# Side-chain substitutions in a minibinder against Actinomyces acylphosphatase

The target was an acylphosphatase from Actinomyces, and the starting design was a helical minibinder of 76 residues.

Target sequence: MSTPTGTQPPAPTRTVHALVSGTVQGVGFRYHCAYTAQDLGLVGQVRNLPDGDVEVMAQGAAPDVARLLTWLHHGPRWASVSRVTVTDLRPGALEATGFEITG

Starting binder sequence: SEEDKEALLTLKELQEDNEILKELMENKDNPKMRKIIDIIIKYLKRVLKKMPNHKVVRKLAKKLLKKVKKLKKEVQ

Structure prediction before any mutation:
């Protein structure tokens, strides 16, 4: 009689694109987003778009991606988030090694 | 031109960086703010690397970088 000797599988990788709408530029959103993503161990990027939205691309363990998405719905103290539009990308699609502000 | 459009967008973003400095000054005892300072420094260095020939952007980015580095010393 033998007992399996494996480890628990790692959490699945999730890769997302998020557009954050509202009063979200000029309020430190990118910096607080990058802090949050880095604290969660995520890779990807955040930038301001010319239309006033903030664009986030994030990749990592699915529970940690979910936590970032939850934070995006609230943002930092002075932000007023009206909508977060999330698109799942192919897991592992980002080649990033850290989380950076790109614009 | 495309370079002018990118420069204008970058100047707008650096204006936002001024506002975050106010928040950092108001909250300099918060450990989160020390990490955000490092994030800002990294971004400003990226701006300087990406726009080697745009004098106005570079002047503003260098001015902000100097301010942020001074703040970093005050909160350590």
């Amino acid at each position: 009689m033998s007992t399996p000797t494996g480890t628990q599988p790692p959490a699945p990788t999730r890769t997302v694109h998020a557009l954050v709408s509202g009063t979200v530029q000029g309020v430190g959103f990118r910096y607080h987003c990058a802090y949050t993503a880095q604290d969660l161990g995520l890779v990807g990027q955040v930038r301001n778009l010319p239309d006033g939205d903030v664009e986030v691309m994030a990749q990592g363990a699915a529970p940690d991606v979910a936590r970032l998405l939850t934070w995006l719905h609230h943002g930092p103290r002075w932000a007023s988030v009206s909508r977060v539009t999330v698109t799942d990308l192919r897991p592992g699609a980002l080649e990033a090694t850290g989380f950076e502000i790109t614009g | 031109s495309e370079e002018d459009k990118e420069a204008l967008l970058t100047l707008k973003e650096l204006q936002e960086d001024n506002e975050i400095l106010k928040e950092l000054m108001e909250n300099k005892d918060n450990p989160k703010m020390r990490k955000i300072i490092d994030i800002i420094i990294k971004y400003l260095k990226r701006v300087l690397k990406k726009m080697p020939n745009h004098k106005v952007v570079r002047k503003l980015a260098k001015k902000l970088l100097k301010k942020v580095k001074k703040l970093k010393k005050e909160v350590q």

The site on the target comprised a glycine-rich loop (G26 to G28), the helix that follows it (including R30, Y31, H32, A34, Y35 and Q38), and two strand-and-loop segments (N48 to P50 and E100 to G103). All structures were modeled, and each binding outcome was predicted from the modeled interface rather than measured. Each variant was made from and compared with the baseline, the best design up to that point.

## 1. I39->N

I39->N, in binder helix 2, was a predicted loss for binding. The isoleucine had rested against target A34, Y35, Q38 and I101, whereas the variant could not be placed reliably on the target. A polar amide was probably a poor match for this largely nonpolar patch, where it would shed water with little compensation.

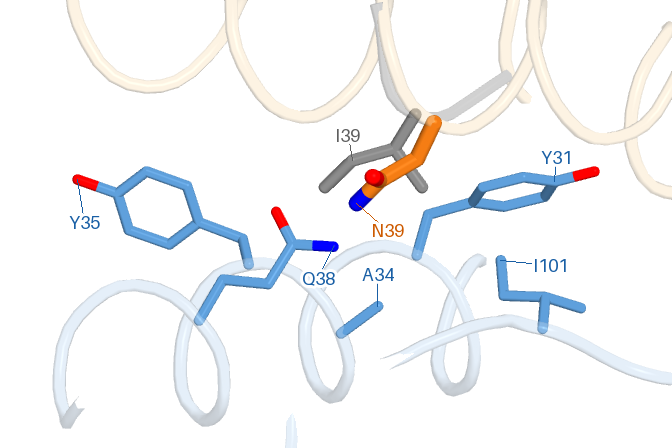
I39->N overlaid on the earlier design's pose, with the old side chain in gray, the new one in orange, and target Y31, A34, Y35, Q38 and I101 in blue. Here and below, any dashes link polar atoms that lie close in one sampled model; the text goes by what most predictions agree on, which may be fewer bonds.

## 2. K32->L

Put simply, K32->L in helix 2 was predicted to make the binder stick less tightly. The lysine had hydrogen-bonded to target H32 and lain against both H32 and Y35. With leucine, no dependable binding mode emerged. A shorter side chain with no hydrogen-bond donor may have been unable to engage these rings in the same way.

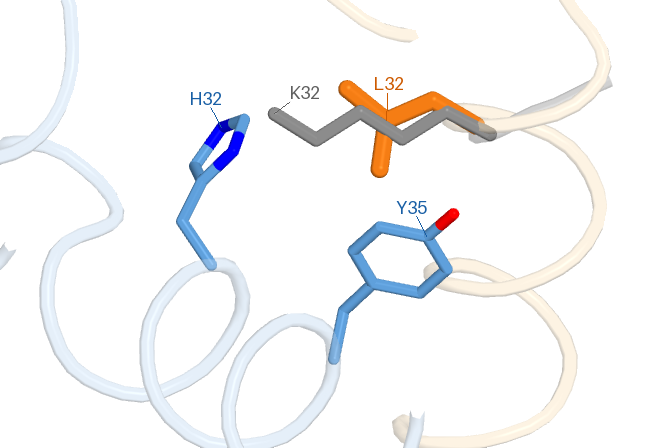
K32->L beside target H32 and Y35.

## 3. D17->M

As modeled, D17->M in helix 1 amounted to a loss for binding. The aspartate had formed a salt bridge with target R30 and had both touched and hydrogen-bonded to target Y31. The variant's placement was uncertain, so the contacts did not establish a cause, although methionine may have been too long or flexible for this space.

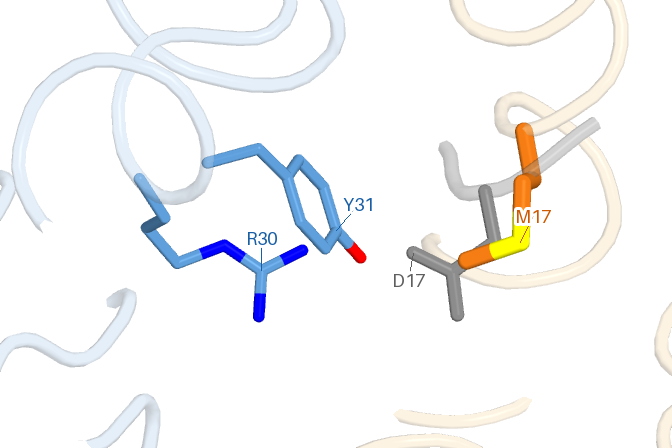
D17->M beside target R30 and Y31.

## 4. Y43->F

Y43->F, in helix 2, was a computed loss for binding. The tyrosine had leaned on target I101, and removing its hydroxyl left the binder without a well-defined position. This suggested a role for the hydroxyl, but it had made no hydrogen bond to the target in the baseline, and the contacts did not explain the result.

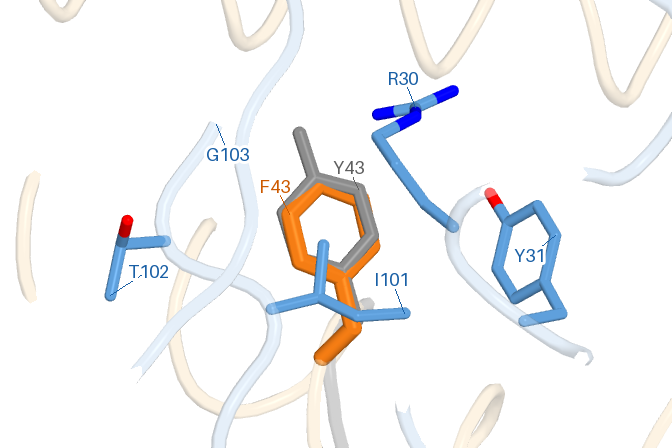
Y43->F with target R30, Y31, I101, T102 and G103.

## 5. I39->L

In short, I39->L was expected to leave the binder sticking about as before. Leucine kept the isoleucine's contacts with target A34 and Y35 but gave up those with Q38 and I101. An aliphatic side chain of the same size apparently covered enough of the patch. The baseline retained I39.

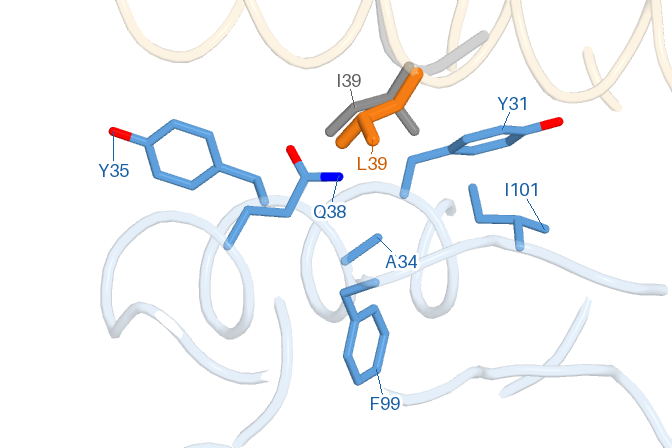
I39->L with target Y31, A34, Y35, Q38, F99 and I101.

## 6. I39->V

Judged by the prediction, I39->V was a loss for binding. No trustworthy arrangement replaced the one in which isoleucine met target A34, Y35, Q38 and I101. Valine is also branched and nonpolar but has one carbon fewer. Set beside the leucine result, this implied that the position needed sufficient reach as well as hydrophobicity.

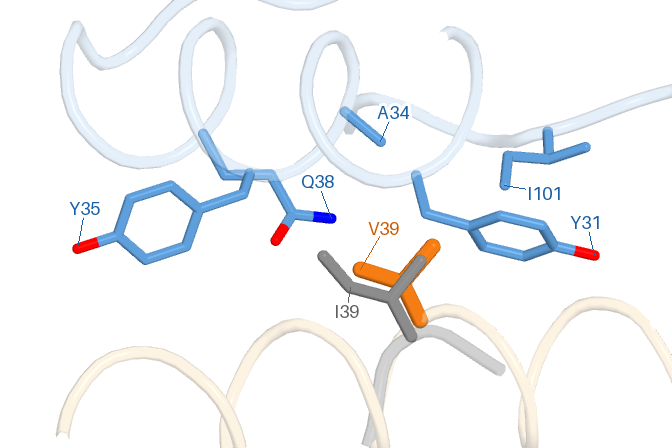
I39->V with target Y31, A34, Y35, Q38 and I101.

## 7. E16->A

E16->A, in helix 1, was predicted to be binding-neutral. The glutamate had hydrogen-bonded to target N48 and to the backbone of target G26 and G28, paired with target R30, and rested on G26. Alanine kept only the packing against G26.

Binder E13 meanwhile gained a hydrogen bond to target N48 and lost contact with target G103. The glutamate's polar network may have been worth little overall, since such bonds must repay the cost of removing water from a charge. The baseline was unchanged.

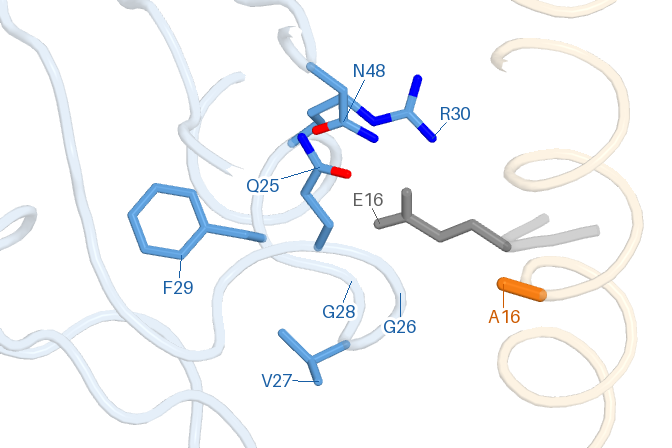
E16->A with target Q25 through R30 and N48.

## 8. E16->V

Put simply, E16->V left the modeled binder holding on about as tightly as before. Valine touched target G26 but made none of the glutamate's polar bonds. Elsewhere, binder Y43 gained a hydrogen bond to target R30, binder K32 lost its bond to target H32, and binder E13 parted from target G103. The charge at position 16 again appeared dispensable, although E16 stayed in the baseline.

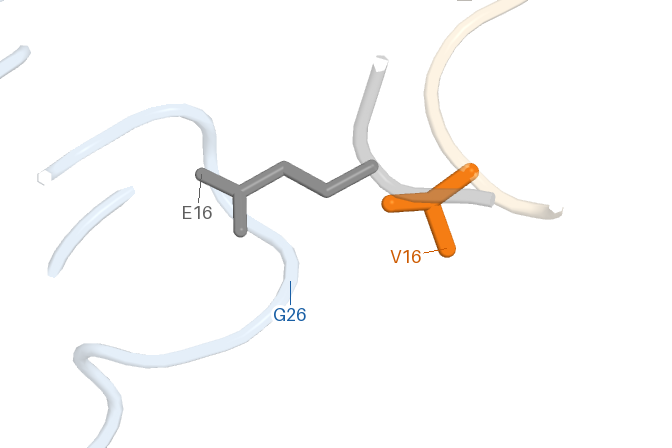
E16->V beside target G26, with the old binder overlaid on the new pose.

## 9. I39->Y

On the computed evidence, I39->Y was a loss for binding. Isoleucine had fitted among target A34, Y35, Q38 and I101, but the tyrosine variant found no convincing seat. Its large, rigid ring probably exceeded the room between the target's helix and strand, pointing to an upper size limit as well as a lower one.

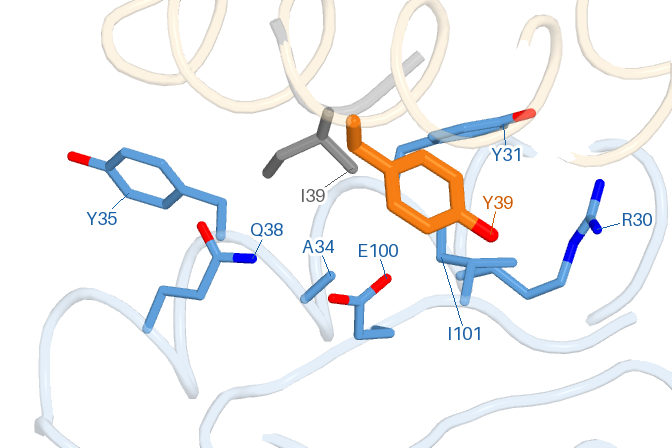
I39->Y overlaid on the earlier design's pose, with target R30, Y31, A34, Y35, Q38, E100 and I101.

## 10. D17->I

D17->I was binding-neutral in the prediction and was not kept. Isoleucine still lay against target Y31, but the hydrogen bond to that residue and the salt bridge with target R30 disappeared. Binder E16 also lost its bond to the backbone of target G26. Because methionine had fared worse, shape seemed to matter more than charge here, with a compact, branched side chain perhaps fitting the ring more readily.

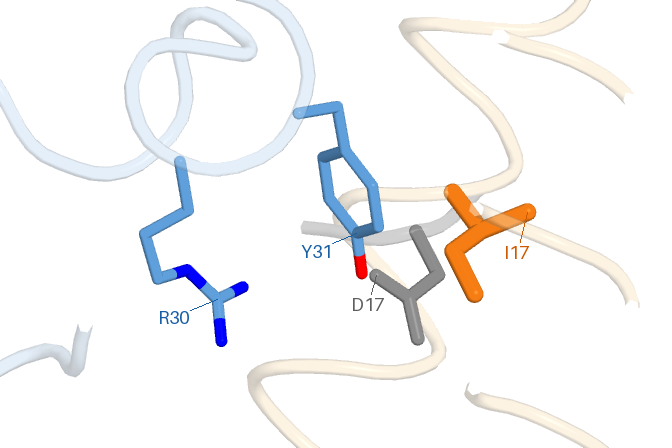
D17->I beside target R30 and Y31.

## 11. R46->Y

In plain terms, R46->Y in helix 2 was predicted to make the binder stick more tightly. The arginine's salt bridge with target E100 gave way to tyrosine packing against target T102. Binder E13 also gained a hydrogen bond to target N48 and lost contact with target G103. Exposed salt bridges often contribute little, so a ring covering the target's C-terminal segment may have been worth more. Y46 entered the baseline.

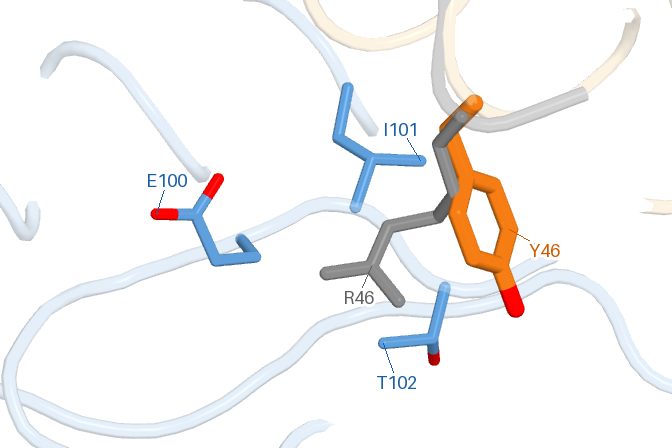
R46->Y with target E100, I101 and T102.

## 12. E13->N

As modeled, E13->N in helix 1 was a large gain for binding. In the Y46 baseline, the glutamate had touched target R30 and N48, forming a salt bridge with the former and a hydrogen bond with the latter. Asparagine kept the packing against R30 and the bond to N48, while binder K32 gained packing against target H32.

A shorter, neutral amide may have supplied the hydrogen bond at a lower desolvation cost, although the contacts alone did not account for the size of the effect. N13 was carried forward with Y46.

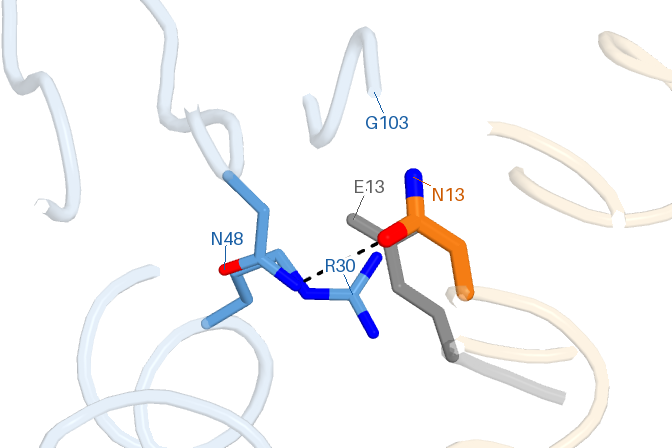
E13->N with target R30, N48 and G103.

## 13. I39->Y

I39->Y, now made alongside N13 and Y46, was a large predicted loss for binding. In this baseline, the isoleucine had contacted target Y31, A34, Y35, Q38 and I101. Tyrosine once more left the complex poorly defined, suggesting that the substitutions elsewhere had not relaxed the size limit at this position.

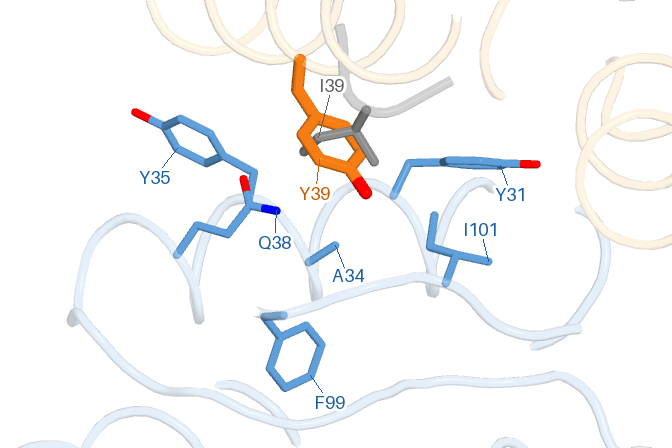
I39->Y with target Y31, A34, Y35, Q38, F99 and I101.

## 14. I36->K

Put simply, I36->K in helix 2 was expected to make the binder stick far less tightly. The isoleucine had sat against target Y31 and H32, and the lysine variant yielded no reliable complex. The likely difficulty was burying a charge on an aromatic surface previously covered by a nonpolar side chain.

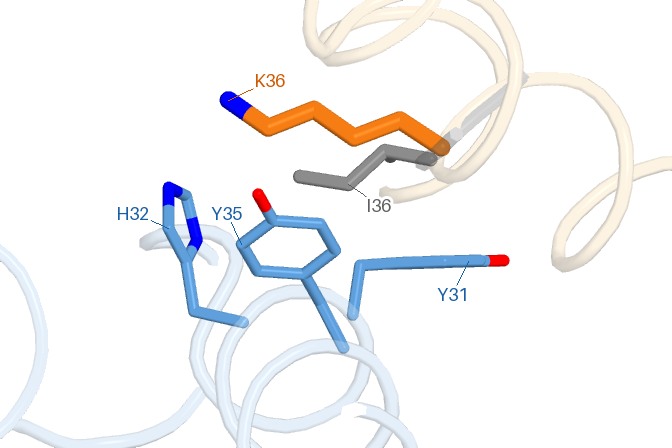
I36->K with target Y31, H32 and Y35.

## 15. I36->F

Judged by the model, I36->F was a gain for binding. Phenylalanine preserved the contacts with target Y31 and H32 and also reached Y35. Binder L9 picked up contact with target N48, while binder K32 ceased to rest on target H32. The broader ring plausibly covered the target's aromatic cluster more completely. F36 joined N13 and Y46 in the baseline.

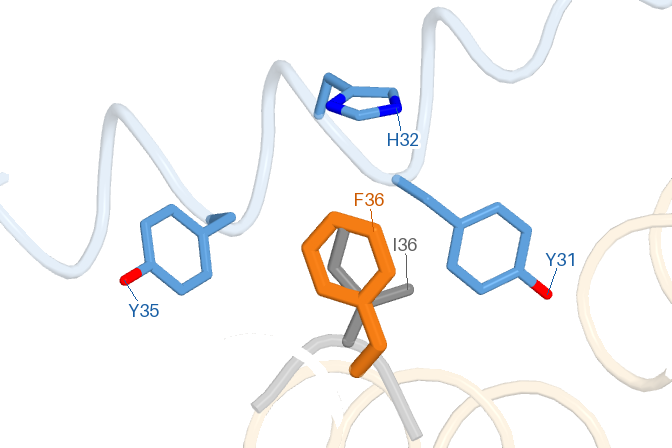
I36->F with target Y31, H32 and Y35.

## 16. Y43->H

Y43->H was a computed loss for binding. Tyrosine had spanned target I101 and G103 in this baseline, whereas histidine reached only I101. Binder E16 also lost its hydrogen bond to the backbone of target G26. Together with the phenylalanine result, this suggested that the full length of tyrosine, including its hydroxyl, mattered.

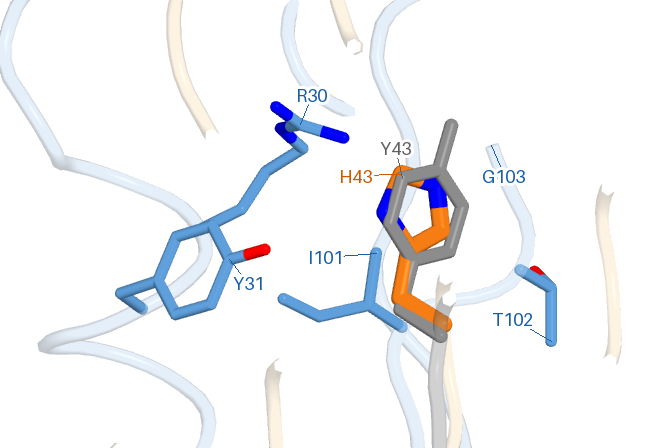
Y43->H with target R30, Y31, I101, T102 and G103.

## 17. I40->M

In short, I40->M in helix 2 was predicted to tighten the binder's hold. Both side chains lay against target Y31, so the contacts did not explain the improvement. Unbranched, flexible methionine may have adapted more closely to the ring, and its sulfur can interact favorably with aromatic groups. M40 was added to the baseline.

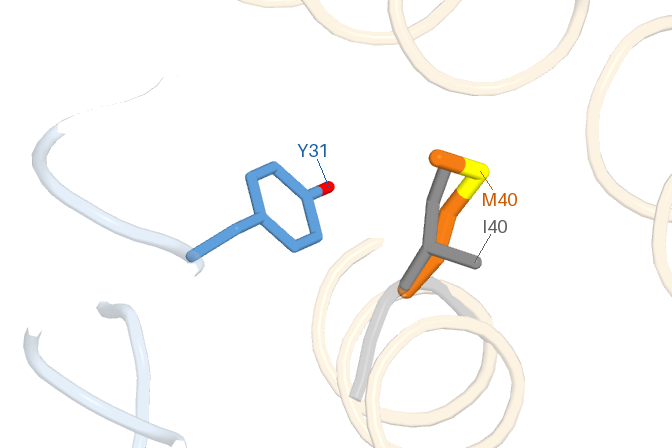
I40->M beside target Y31.

## 18. Y43->I

On the computed evidence, Y43->I was a large loss for binding. Tyrosine had covered target I101 and G103, but with isoleucine the binder's position could not be settled. A short, branched side chain probably reproduced neither the flat face nor the reach of tyrosine, consistent with the milder losses for the two aromatic replacements.

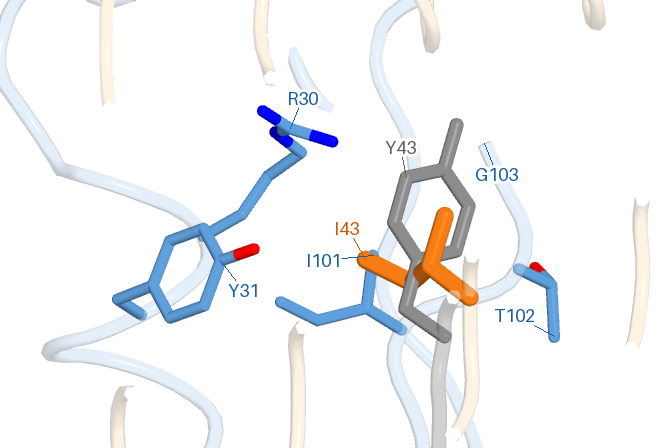
Y43->I overlaid on the earlier design's pose, with target R30, Y31, I101, T102 and G103.

## 19. H54->F

H54->F, in a binder loop, was predicted to be binding-neutral. Neither histidine nor phenylalanine made persistent contact with the target, so the added hydrophobic surface presumably had nothing to engage. The baseline retained H54.

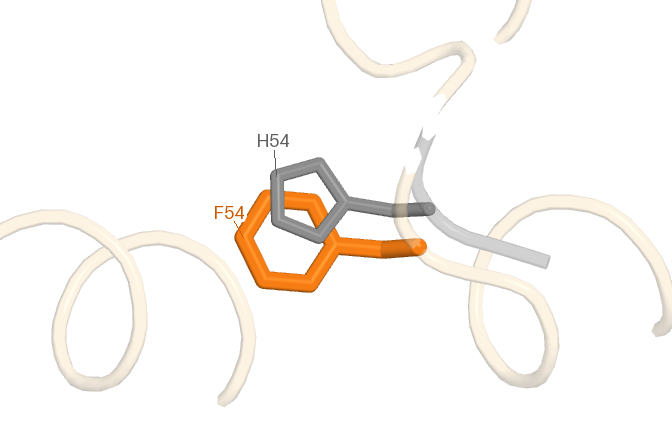
H54->F, with no target residue near enough to be drawn.

## Final design and preferences of the target

The best design carried E13->N, I36->F, I40->M and R46->Y. Its predicted binding was far better than that of the starting design, and its interface was modeled with confidence.

Final binder sequence: SEEDKEALLTLKNLQEDNEILKELMENKDNPKMRKFIDIMIKYLKYVLKKMPNHKVVRKLAKKLLKKVKKLKKEVQ

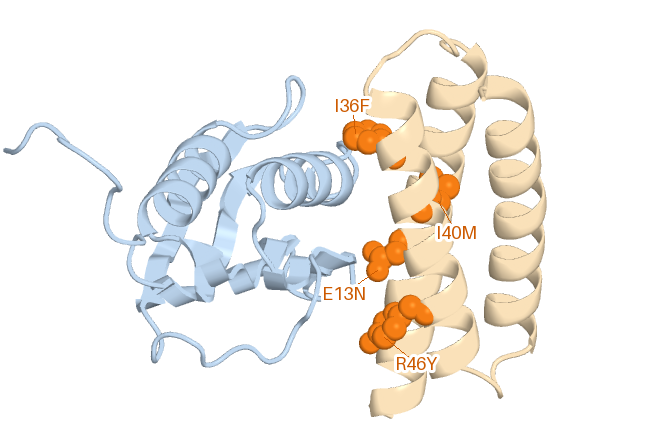
The whole final complex, with the target in pale blue, the binder in pale orange, and the side chains that differ from the start as orange spheres.

The predictions favored closely fitted nonpolar side chains over the target's helix. Binder F36 covered target Y31, H32 and Y35, while binder M40 and I20 also met Y31. Binder position 39 called for a medium aliphatic residue, isoleucine or leucine, near target A34. Binder K32 and K35 flanked target Y35, with lysine preferred to leucine at position 32. Along the target's C-terminal segment, tyrosine was favored at binder positions 43 and 46, while binder K42, which was never varied, paired with target E100.

In helix 1, the predictions strongly favored a short, neutral amide at binder position 13, facing target R30 and N48. The nearby binder charges appeared optional, since position 16 accepted alanine or valine and position 17 accepted isoleucine, though not methionine. The other choices to avoid, on these predictions, were lysine at binder position 36, a smaller, polar or bulky aromatic residue at position 39, and any of the tested replacements for tyrosine at position 43.